# Fitting a minibinder to a bacterial acetyltransferase

The target is a bacterial [ribosomal protein bS18]-alanine N-acetyltransferase: MKIEICKMQIKDLQKVLDIEKELFSEPWSAKMFVEKIINHESYVLQKSDEQEIIGYICGWKINDEFEITNLGIRKQFQRQGFGKILVEHLIKKVKNENCKIFFLEVRENNFAAQKLYEKLGFKVIGIREEYYNNPKENAVVMRLRLTENDSIYD

The starting design is an 88-residue minibinder: RRRGRREEDERWRRLYIELAAYFIELLESGPDPSEVREEAEEAYEEARERAERAESREELREIFKELVERFMGRLSPRDRRFFADLLA

Predicted starting complex, target first:
């Protein structure tokens, strides 16, 4: 299976929204993804020969730090390493803009996502109480701090 | 700062032109009734030319909204909902 990562485009949005609704009880709107397309970072992972979207990632720079706002992998493709591929791609792209701190929020009970981020070097730095709804749930705040030497190990 | 605003305005202009093009592609995705294709393509070119001269994001949004409202009844219910949500 050939896969590729591309910048998210308008033509991808309906498929991205389908995945978002499949995965999250409070899915983002089309407008929220458009903002990431226009002003920030957004990418899709797709099958090259079918242009089927496997997943997506979005984020934005806040001062000298970068927040990952969305990571979605279609259920049938989960747990095959695709989330790692997208996160690594985003980190590689953004670090070239002199940003070395990345952070995100994740549901406290989403252990699979937390394990993924821990494998990538993220560490828990805090809790936001009752941050999520439907169901109401705490968020775990996680942070990755890159050093100048470790990003060279491609 | 004014240069940063101009770059952002240009990105929004390109976005709305892309949205208009995508909207027209969805209108033309079925069988090719020549009347709909010609009307839609003329409307797109008019919207694109207006968008090239637009001076604000609000103006760009209004140009796109007018295009969508003109043809929305010809879209599938799913596509109508997508654009309605986008413009809400």
């Amino acid at each position: 299976m050939k896969i590729e990562i591309c910048k998210m485009q308008i033509k991808d949005l309906q498929k991205v929204l389908d995945i978002e609704k499949e995965l999250f009880s409070e899915p983002w709107s089309a407008k929220m993804f458009v903002e990431k397309i226009i002003n920030h970072e957004s990418y899709v992972l797709q099958k090259s020969d079918e242009q089927e979207i496997i997943g997506y990632i979005c984020g934005w720079k806040i001062n000298d730090e970068f927040e990952i706002t969305n990571l979605g992998i279609r259920k049938q493709f989960q747990r095959q390493g695709f989330g790692k591929i997208l996160v690594e791609h985003l980190i590689k792209k953004v670090k070239n803009e002199n940003c070395k701190i990345f952070f995100l929020e994740v549901r406290e009970n989403n252990f699979a996502a937390q394990k993924l981020y821990e494998k990538l070097g993220f560490k828990v730095i805090g809790i936001r109480e009752e941050y999520y709804n439907n169901p109401k749930e705490n968020a775990v705040v996680m942070r990755l701090r890159l050093t100048e030497n470790d990003s060279i190990y491609d | 700062r004014r240069r940063g605003r101009r770059e952002e305005d240009e990105r929004w202009r390109r976005l709305y032109i892309e949205l208009a093009a995508y909207f027209i592609e969805l209108l033309e995705s079925g069988p090719d009734p020549s009347e709909v294709r010609e009307e839609a393509e003329e409307a797109y070119e008019e919207a694109r030319e207006r968008a090239e001269r637009a001076e604000s994001r609000e103006e760009l949004r209004e140009i796109f909204k007018e295009l969508v409202e003109r043809f929305m009844g010809r879209l599938s219910p799913r596509d109508r909902r997508f654009f309605a949500d986008l413009l809400a």

The site is helical, with a hydrophobic patch (Ile10, Leu13, Leu17, Ala30, Val34, Ile37, Ile38) alongside polar Lys11, Gln14, Asp18, Lys31 and Asn39. The binder meets it with its first and fourth helices and its C-terminal residue. All structures and binding outcomes here are computed predictions, with no measurements behind them.

## Around target Ile10 and Gln14

Q: Is binding preserved in the E8L/L19A variant?

A: Preserved and improved, the prediction says, so both swaps are kept. In the binder's first helix, Glu8 grazes target Asn39, whereas Leu8 has no lasting partner. Leu19 rests against target Ile10, which the smaller Ala19 only brushes. Binder Tyr22 and Leu86 also ease away from target Ile10 and Ala30, respectively. These thinner contacts do not explain the gain.

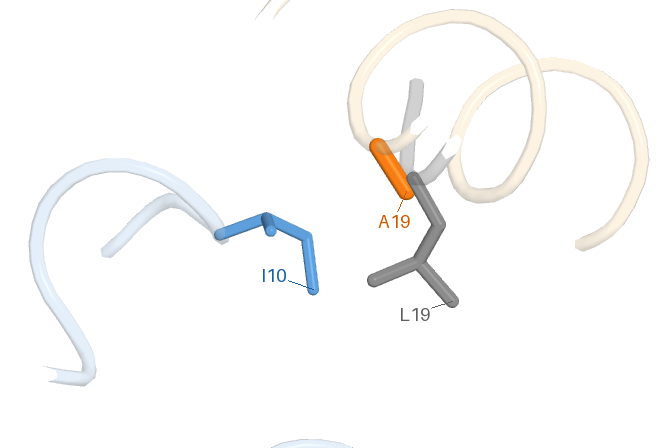
L19A beside target Ile10, with the old side chain gray, the new one orange and the target blue. The close-ups each come from a single predicted structure, whose polar contacts are dashed; the text goes by what most predictions agree on, which may be fewer bonds.

Q: Does L15R/L86Y retain, exceed or fall short of the binding of the best design so far?

A: It is predicted to fall far short, and no reliable bound arrangement emerges. Binder Leu15 lies against target Ile10 and Ile38, while Leu86, in the fourth helix, skims Ala30, Lys31 and Val34. Burying a charge between isoleucines is probably costly, though the bulky tyrosine may also interfere.

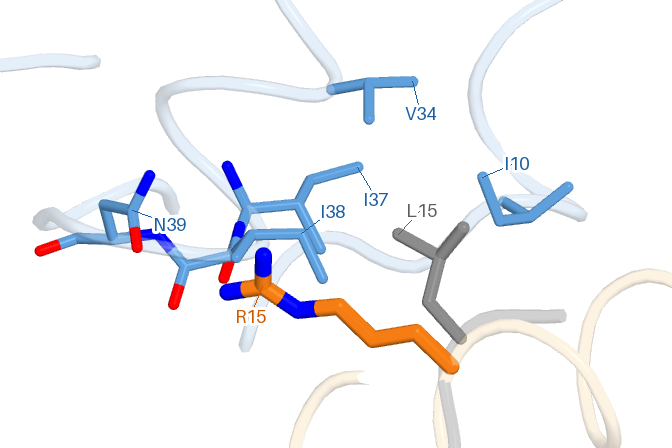
L15R laid onto the earlier design's pose, near target Ile10, Val34 and Ile38.

Q: Is A19V/Y22R/F82L/L86A a gain-of-affinity combination?

A: No, predicted affinity drops sharply, and the binder's placement becomes uncertain. Two binder rings disappear: Tyr22, which meets target Lys11 and hydrogen-bonds to Gln14, and Phe82, which covers Leu13, Gln14 and Leu17. Their loss plausibly matters more than the swaps at lightly engaged positions 19 and 86.

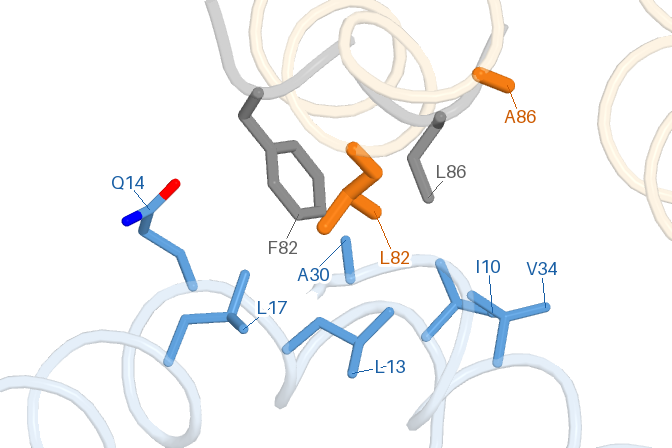
F82L and L86A with target Leu13, Gln14, Leu17 and Ala30.

Q: How does predicted affinity change with Y22S/L86I?

A: It falls steeply, leaving no trustworthy complex. Serine is probably too short to replace binder Tyr22 against target Lys11 and Gln14. The swap at 86 preserves size and hydrophobicity, so it seems the milder change.

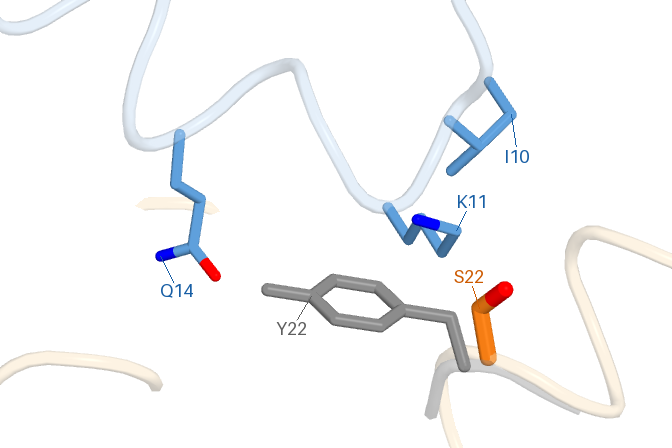
Y22S laid onto the earlier design's pose, beside target Ile10, Lys11 and Gln14.

Q: Were the binder to carry R78L/F82Y, how would it fare?

A: Likely far worse than the best design so far, with no dependable pose. In the fourth helix, leucine cannot reproduce the salt bridge from Arg78 to target Asp18. Tyr82 would also bring a hydroxyl toward nonpolar target Leu13 and Leu17. Either could be responsible.

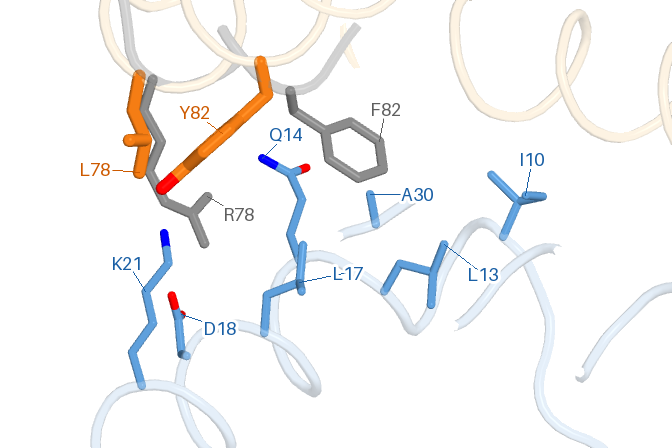
F82Y and R78L laid onto the earlier design's pose, near target Leu13, Gln14, Leu17 and Asp18.

## In and beside the binder's fourth helix

Q: What effect does D79N/L86M have on affinity?

A: Computed affinity decreases. Binder Asn79 keeps the hydrogen bond that Asp79 makes to target Gln14, but lacks its charge. Met86 settles against target Ile10, whereas Leu86 skims Ala30, Lys31 and Val34. Meanwhile, binder Arg11 loses its packing against target Ile38, so the new contact may come at a price.

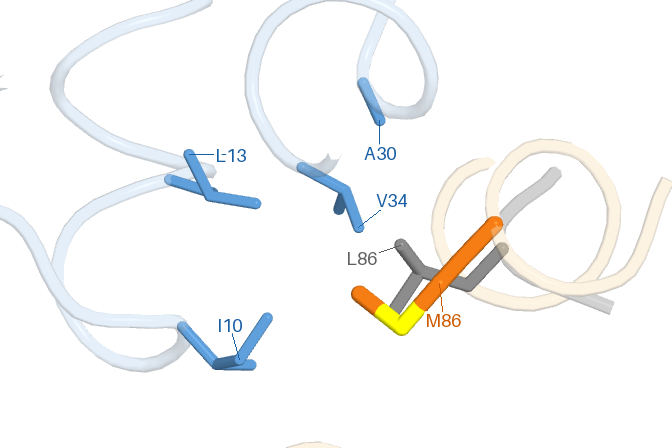
L86M among target Ile10, Leu13, Ala30 and Val34.

Q: Does binding survive in the M72K/P77E variant?

A: It is predicted to improve, and both swaps carry forward. Neither position, in the third and fourth helices respectively, holds a target contact before or after, so contacts offer no explanation. Replacing proline might steady the helix bearing binder Arg78, Asp79 and Phe82, but that swap is not tested alone.

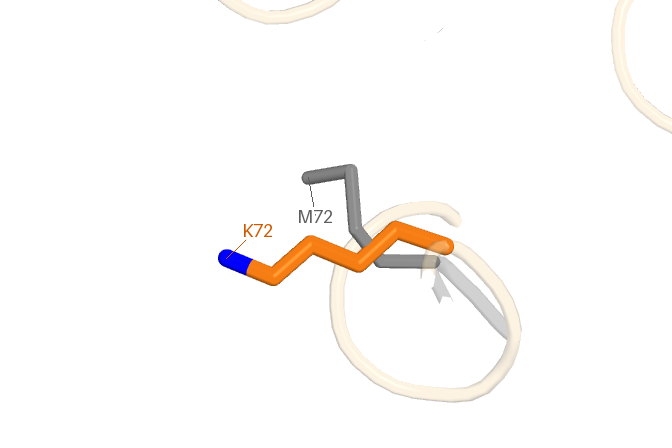
M72K, with no target residue close enough to be drawn.

Q: Does R11E/R78H match, beat or trail the best design so far?

A: It trails in predicted binding. Binder Glu11 still leans on target Ile38 but loses Arg11's hydrogen bond to that residue's backbone. His78 hydrogen-bonds to target Gln14 and Asp18, giving up Arg78's salt bridge. Arginine's positive charge and hydrogen-bond donors may be missed at both places.

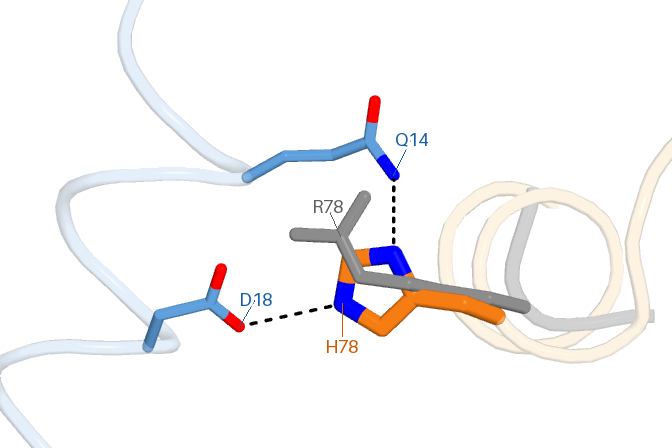
R78H facing target Gln14 and Asp18.

Q: Does R11T/R78E/D79G/A88L gain affinity?

A: No, modelled affinity is much reduced, and the binder finds no convincing position. The swaps remove the side chains that bond to the target's Ile38 backbone, Asp18 and Gln14, and Glu78 may repel Asp18. Binder Ala88 bonds to target Lys31 through its backbone, which leucine could in principle also do.

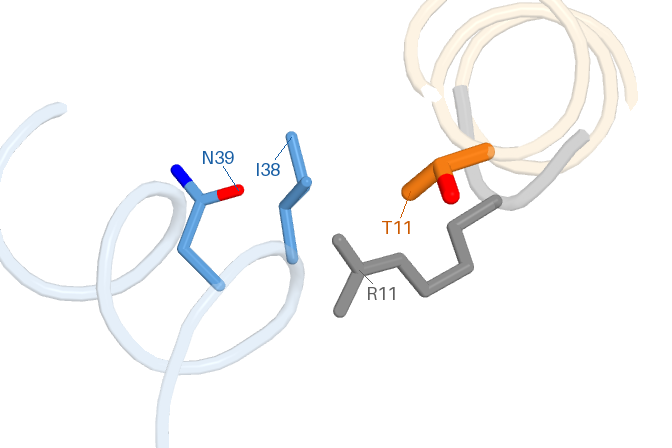
R11T near target Ile38 and Asn39.

## The hydrophobic patch

Q: What happens to predicted affinity with G4E/R5E/L15F/E18A?

A: It rises, and all four first-helix swaps are kept. Phe15 retains Leu15's contacts with target Ile10 and Ile38 and adds Val34, while binder Phe82 now reaches Ile10. Position 18 trades a faint contact with target Gln9 for one with Ile10, and positions 4 and 5 stay unengaged. The broader ring plausibly covers the patch better, though its contribution is not isolated.

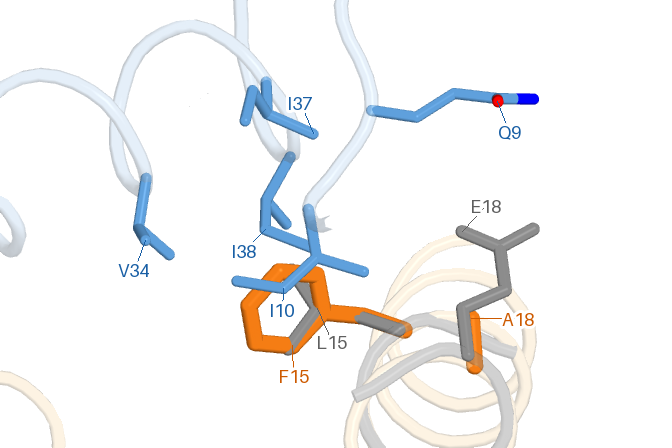
L15F and E18A with target Gln9, Ile10, Val34 and Ile38.

Q: How would a binder carrying W12Y/R78Q/F82Q/A88E fare?

A: Likely much worse than the best design so far, with its docking unresolved. Binder Trp12 covers target Val34 and Ile38, and tyrosine offers less surface. The glutamines remove Arg78's charge beside target Asp18 and Phe82's ring over Ile10, Leu13, Gln14 and Leu17. Several supports probably weaken together.

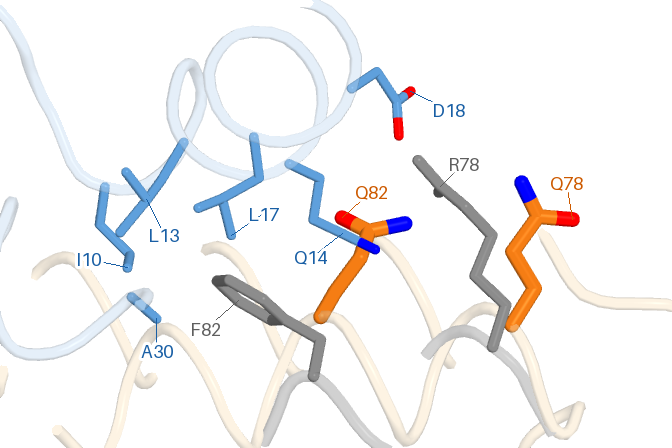
F82Q and R78Q laid onto the earlier design's pose, near target Leu13, Gln14, Leu17 and Asp18.

Q: How does L8Y/A19L/Y22F/L86F affect affinity?

A: Predicted affinity decreases greatly, and no credible complex forms in the model. Phe22 lacks the hydroxyl with which Tyr22 can bond to target Gln14. The other swaps add bulk near target Ile38, Ile10 and Val34, so crowding is another possible cause.

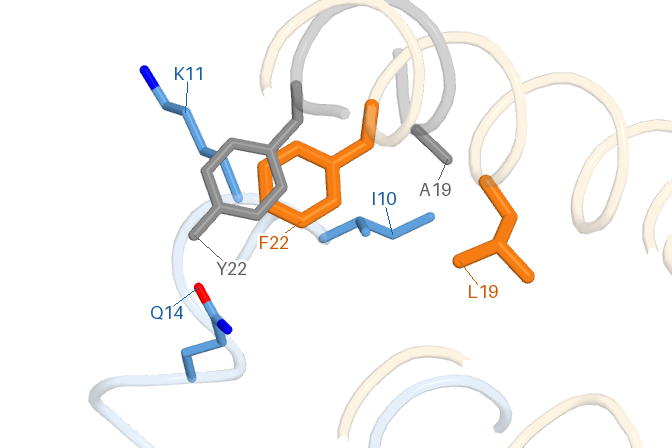
Y22F and A19L beside target Ile10, Lys11 and Gln14.

## The polar side, at target Asp18

Q: Is binding preserved with A18G/R78F?

A: No, it is predicted to be greatly reduced, with the binding geometry in doubt. Phenylalanine cannot inherit binder Arg78's salt bridge to target Asp18. Ala18 only grazes target Ile10, although glycine there could loosen the first helix.

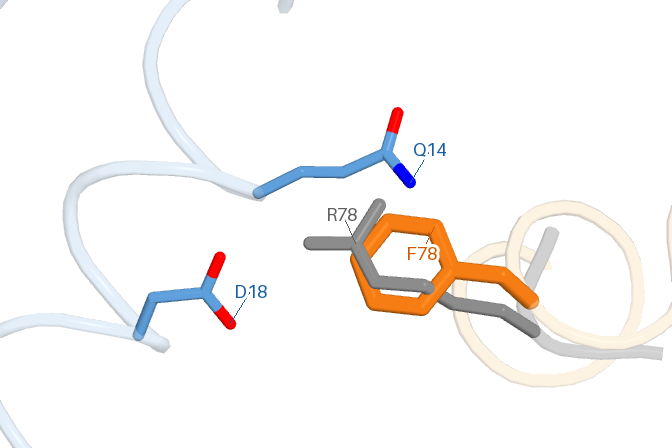
R78F beside target Gln14 and Asp18.

Q: Does L26I/R78Q retain, exceed or fall short of the binding of the best design so far?

A: It falls short in the prediction. Binder position 26 brushes target Gln14 with either side chain. Arg78 lies along Gln14 and pairs with Asp18, whereas neutral Gln78 scarcely reaches Asp18, making this the likelier cause.

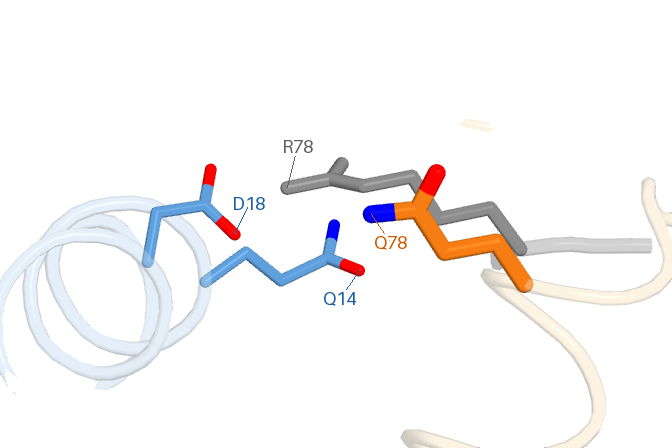
R78Q with target Gln14 and Asp18.

## Across the two contact helices

Q: Is L8N/A19M a gain-of-affinity pair?

A: No, it reduces predicted affinity. Binder Asn8 forms a hydrogen bond to target Asn39, which Leu8 only skims. Met19 rests on target Ile10 as Ala19 does, and binder Leu86 closes onto target Ala30. The added contacts leave the loss unexplained.

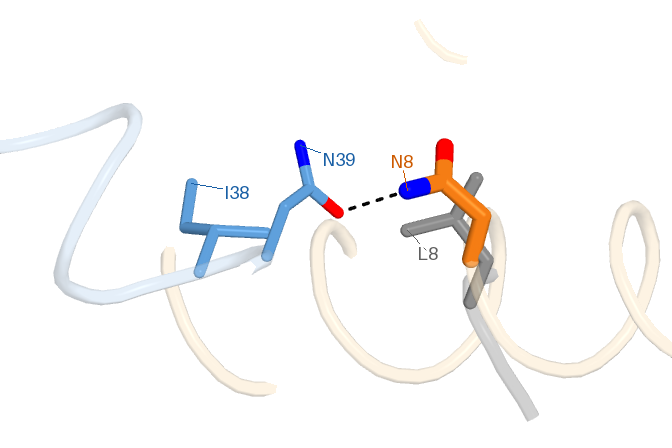
L8N beside target Ile38 and Asn39.

Q: Which way does predicted affinity move with A19G/L86I?

A: It rises, and both swaps are kept. Binder Gly19 touches target Ile10 less than Ala19 does, while Ile86 adds target Leu13 to that position's light contacts. Binder Phe15 gains packing against target Ile37, and Tyr22 against Gln14. Less bulk at 19 may let these rings settle closer. L86I is tolerated here, which suggests that Y22S drives their earlier joint loss.

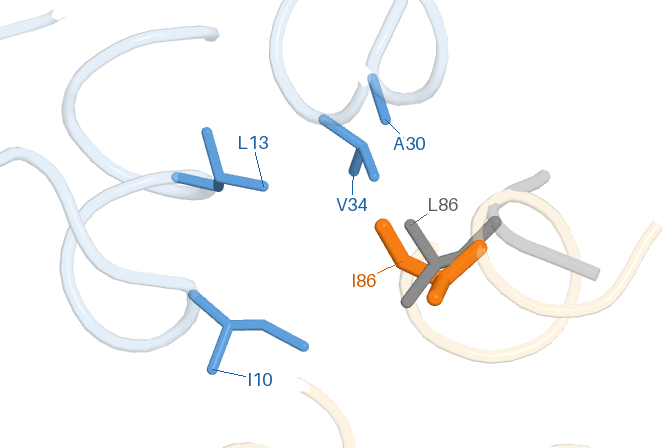
L86I among target Ile10, Leu13, Ala30 and Val34.

Q: Were the binder to carry R78N/F82I, how would it compare with the best design so far?

A: Likely far worse. Binder Asn78 loses the salt bridge to target Asp18 and merely grazes Gln14. Ile82 keeps Gln14 but gives up Phe82's contacts with Ile10, Leu13 and Leu17. Binder Tyr22 and Asp79 also lose their hydrogen bonds to Gln14, and firmer contact between Ile86 and target Ile10 apparently cannot compensate.

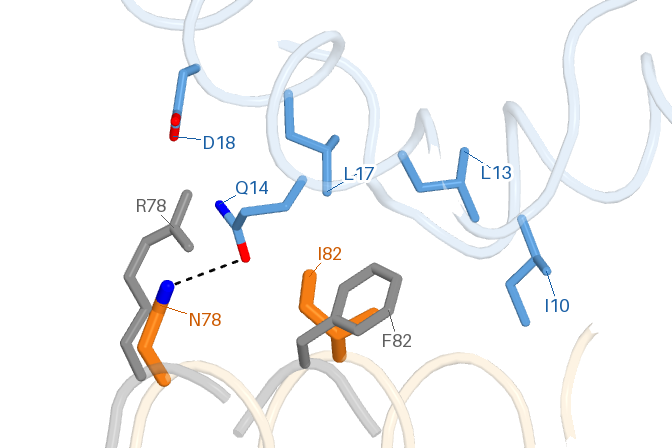
F82I and R78N with target Ile10, Leu13, Gln14, Leu17 and Asp18.

## The whole interface

The best design overall is the A19G/L86I variant, which differs from the start by G4E/R5E/E8L/L15F/E18A/L19G/M72K/P77E/L86I. It is predicted to bind far better than the start, with a confidently modelled interface.

Its sequence is: RRREERELDERWRRFYIAGAAYFIELLESGPDPSEVREEAEEAYEEARERAERAESREELREIFKELVERFKGRLSERDRRFFADILA

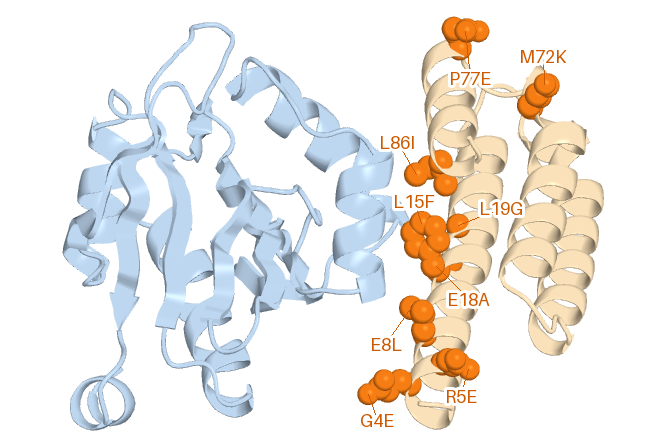
The final complex, with the target pale blue, the binder pale orange and side chains that differ from the start as orange spheres.

The predictions favor aromatic cover for the target's hydrophobic patch: binder Trp12 over Val34 and Ile38, Phe15 across Ile10, Val34, Ile37 and Ile38, and Phe82 over Ile10, Leu13 and Leu17. Around this, they favor binder Tyr22 and Asp79 hydrogen-bonded to target Gln14, Arg78 paired with Asp18, Arg11 bonded to the Ile38 backbone, and the Ala88 backbone bonded to Lys31. A small residue appears to suit binder position 19, and leucine or isoleucine position 86.

Because every variant combines swaps, these preferences are inferences. The predictions argue against a charge at binder position 15, added bulk at 19, an aromatic ring at 86, and replacing Tyr22, Arg78 or Phe82, even with a similar side chain.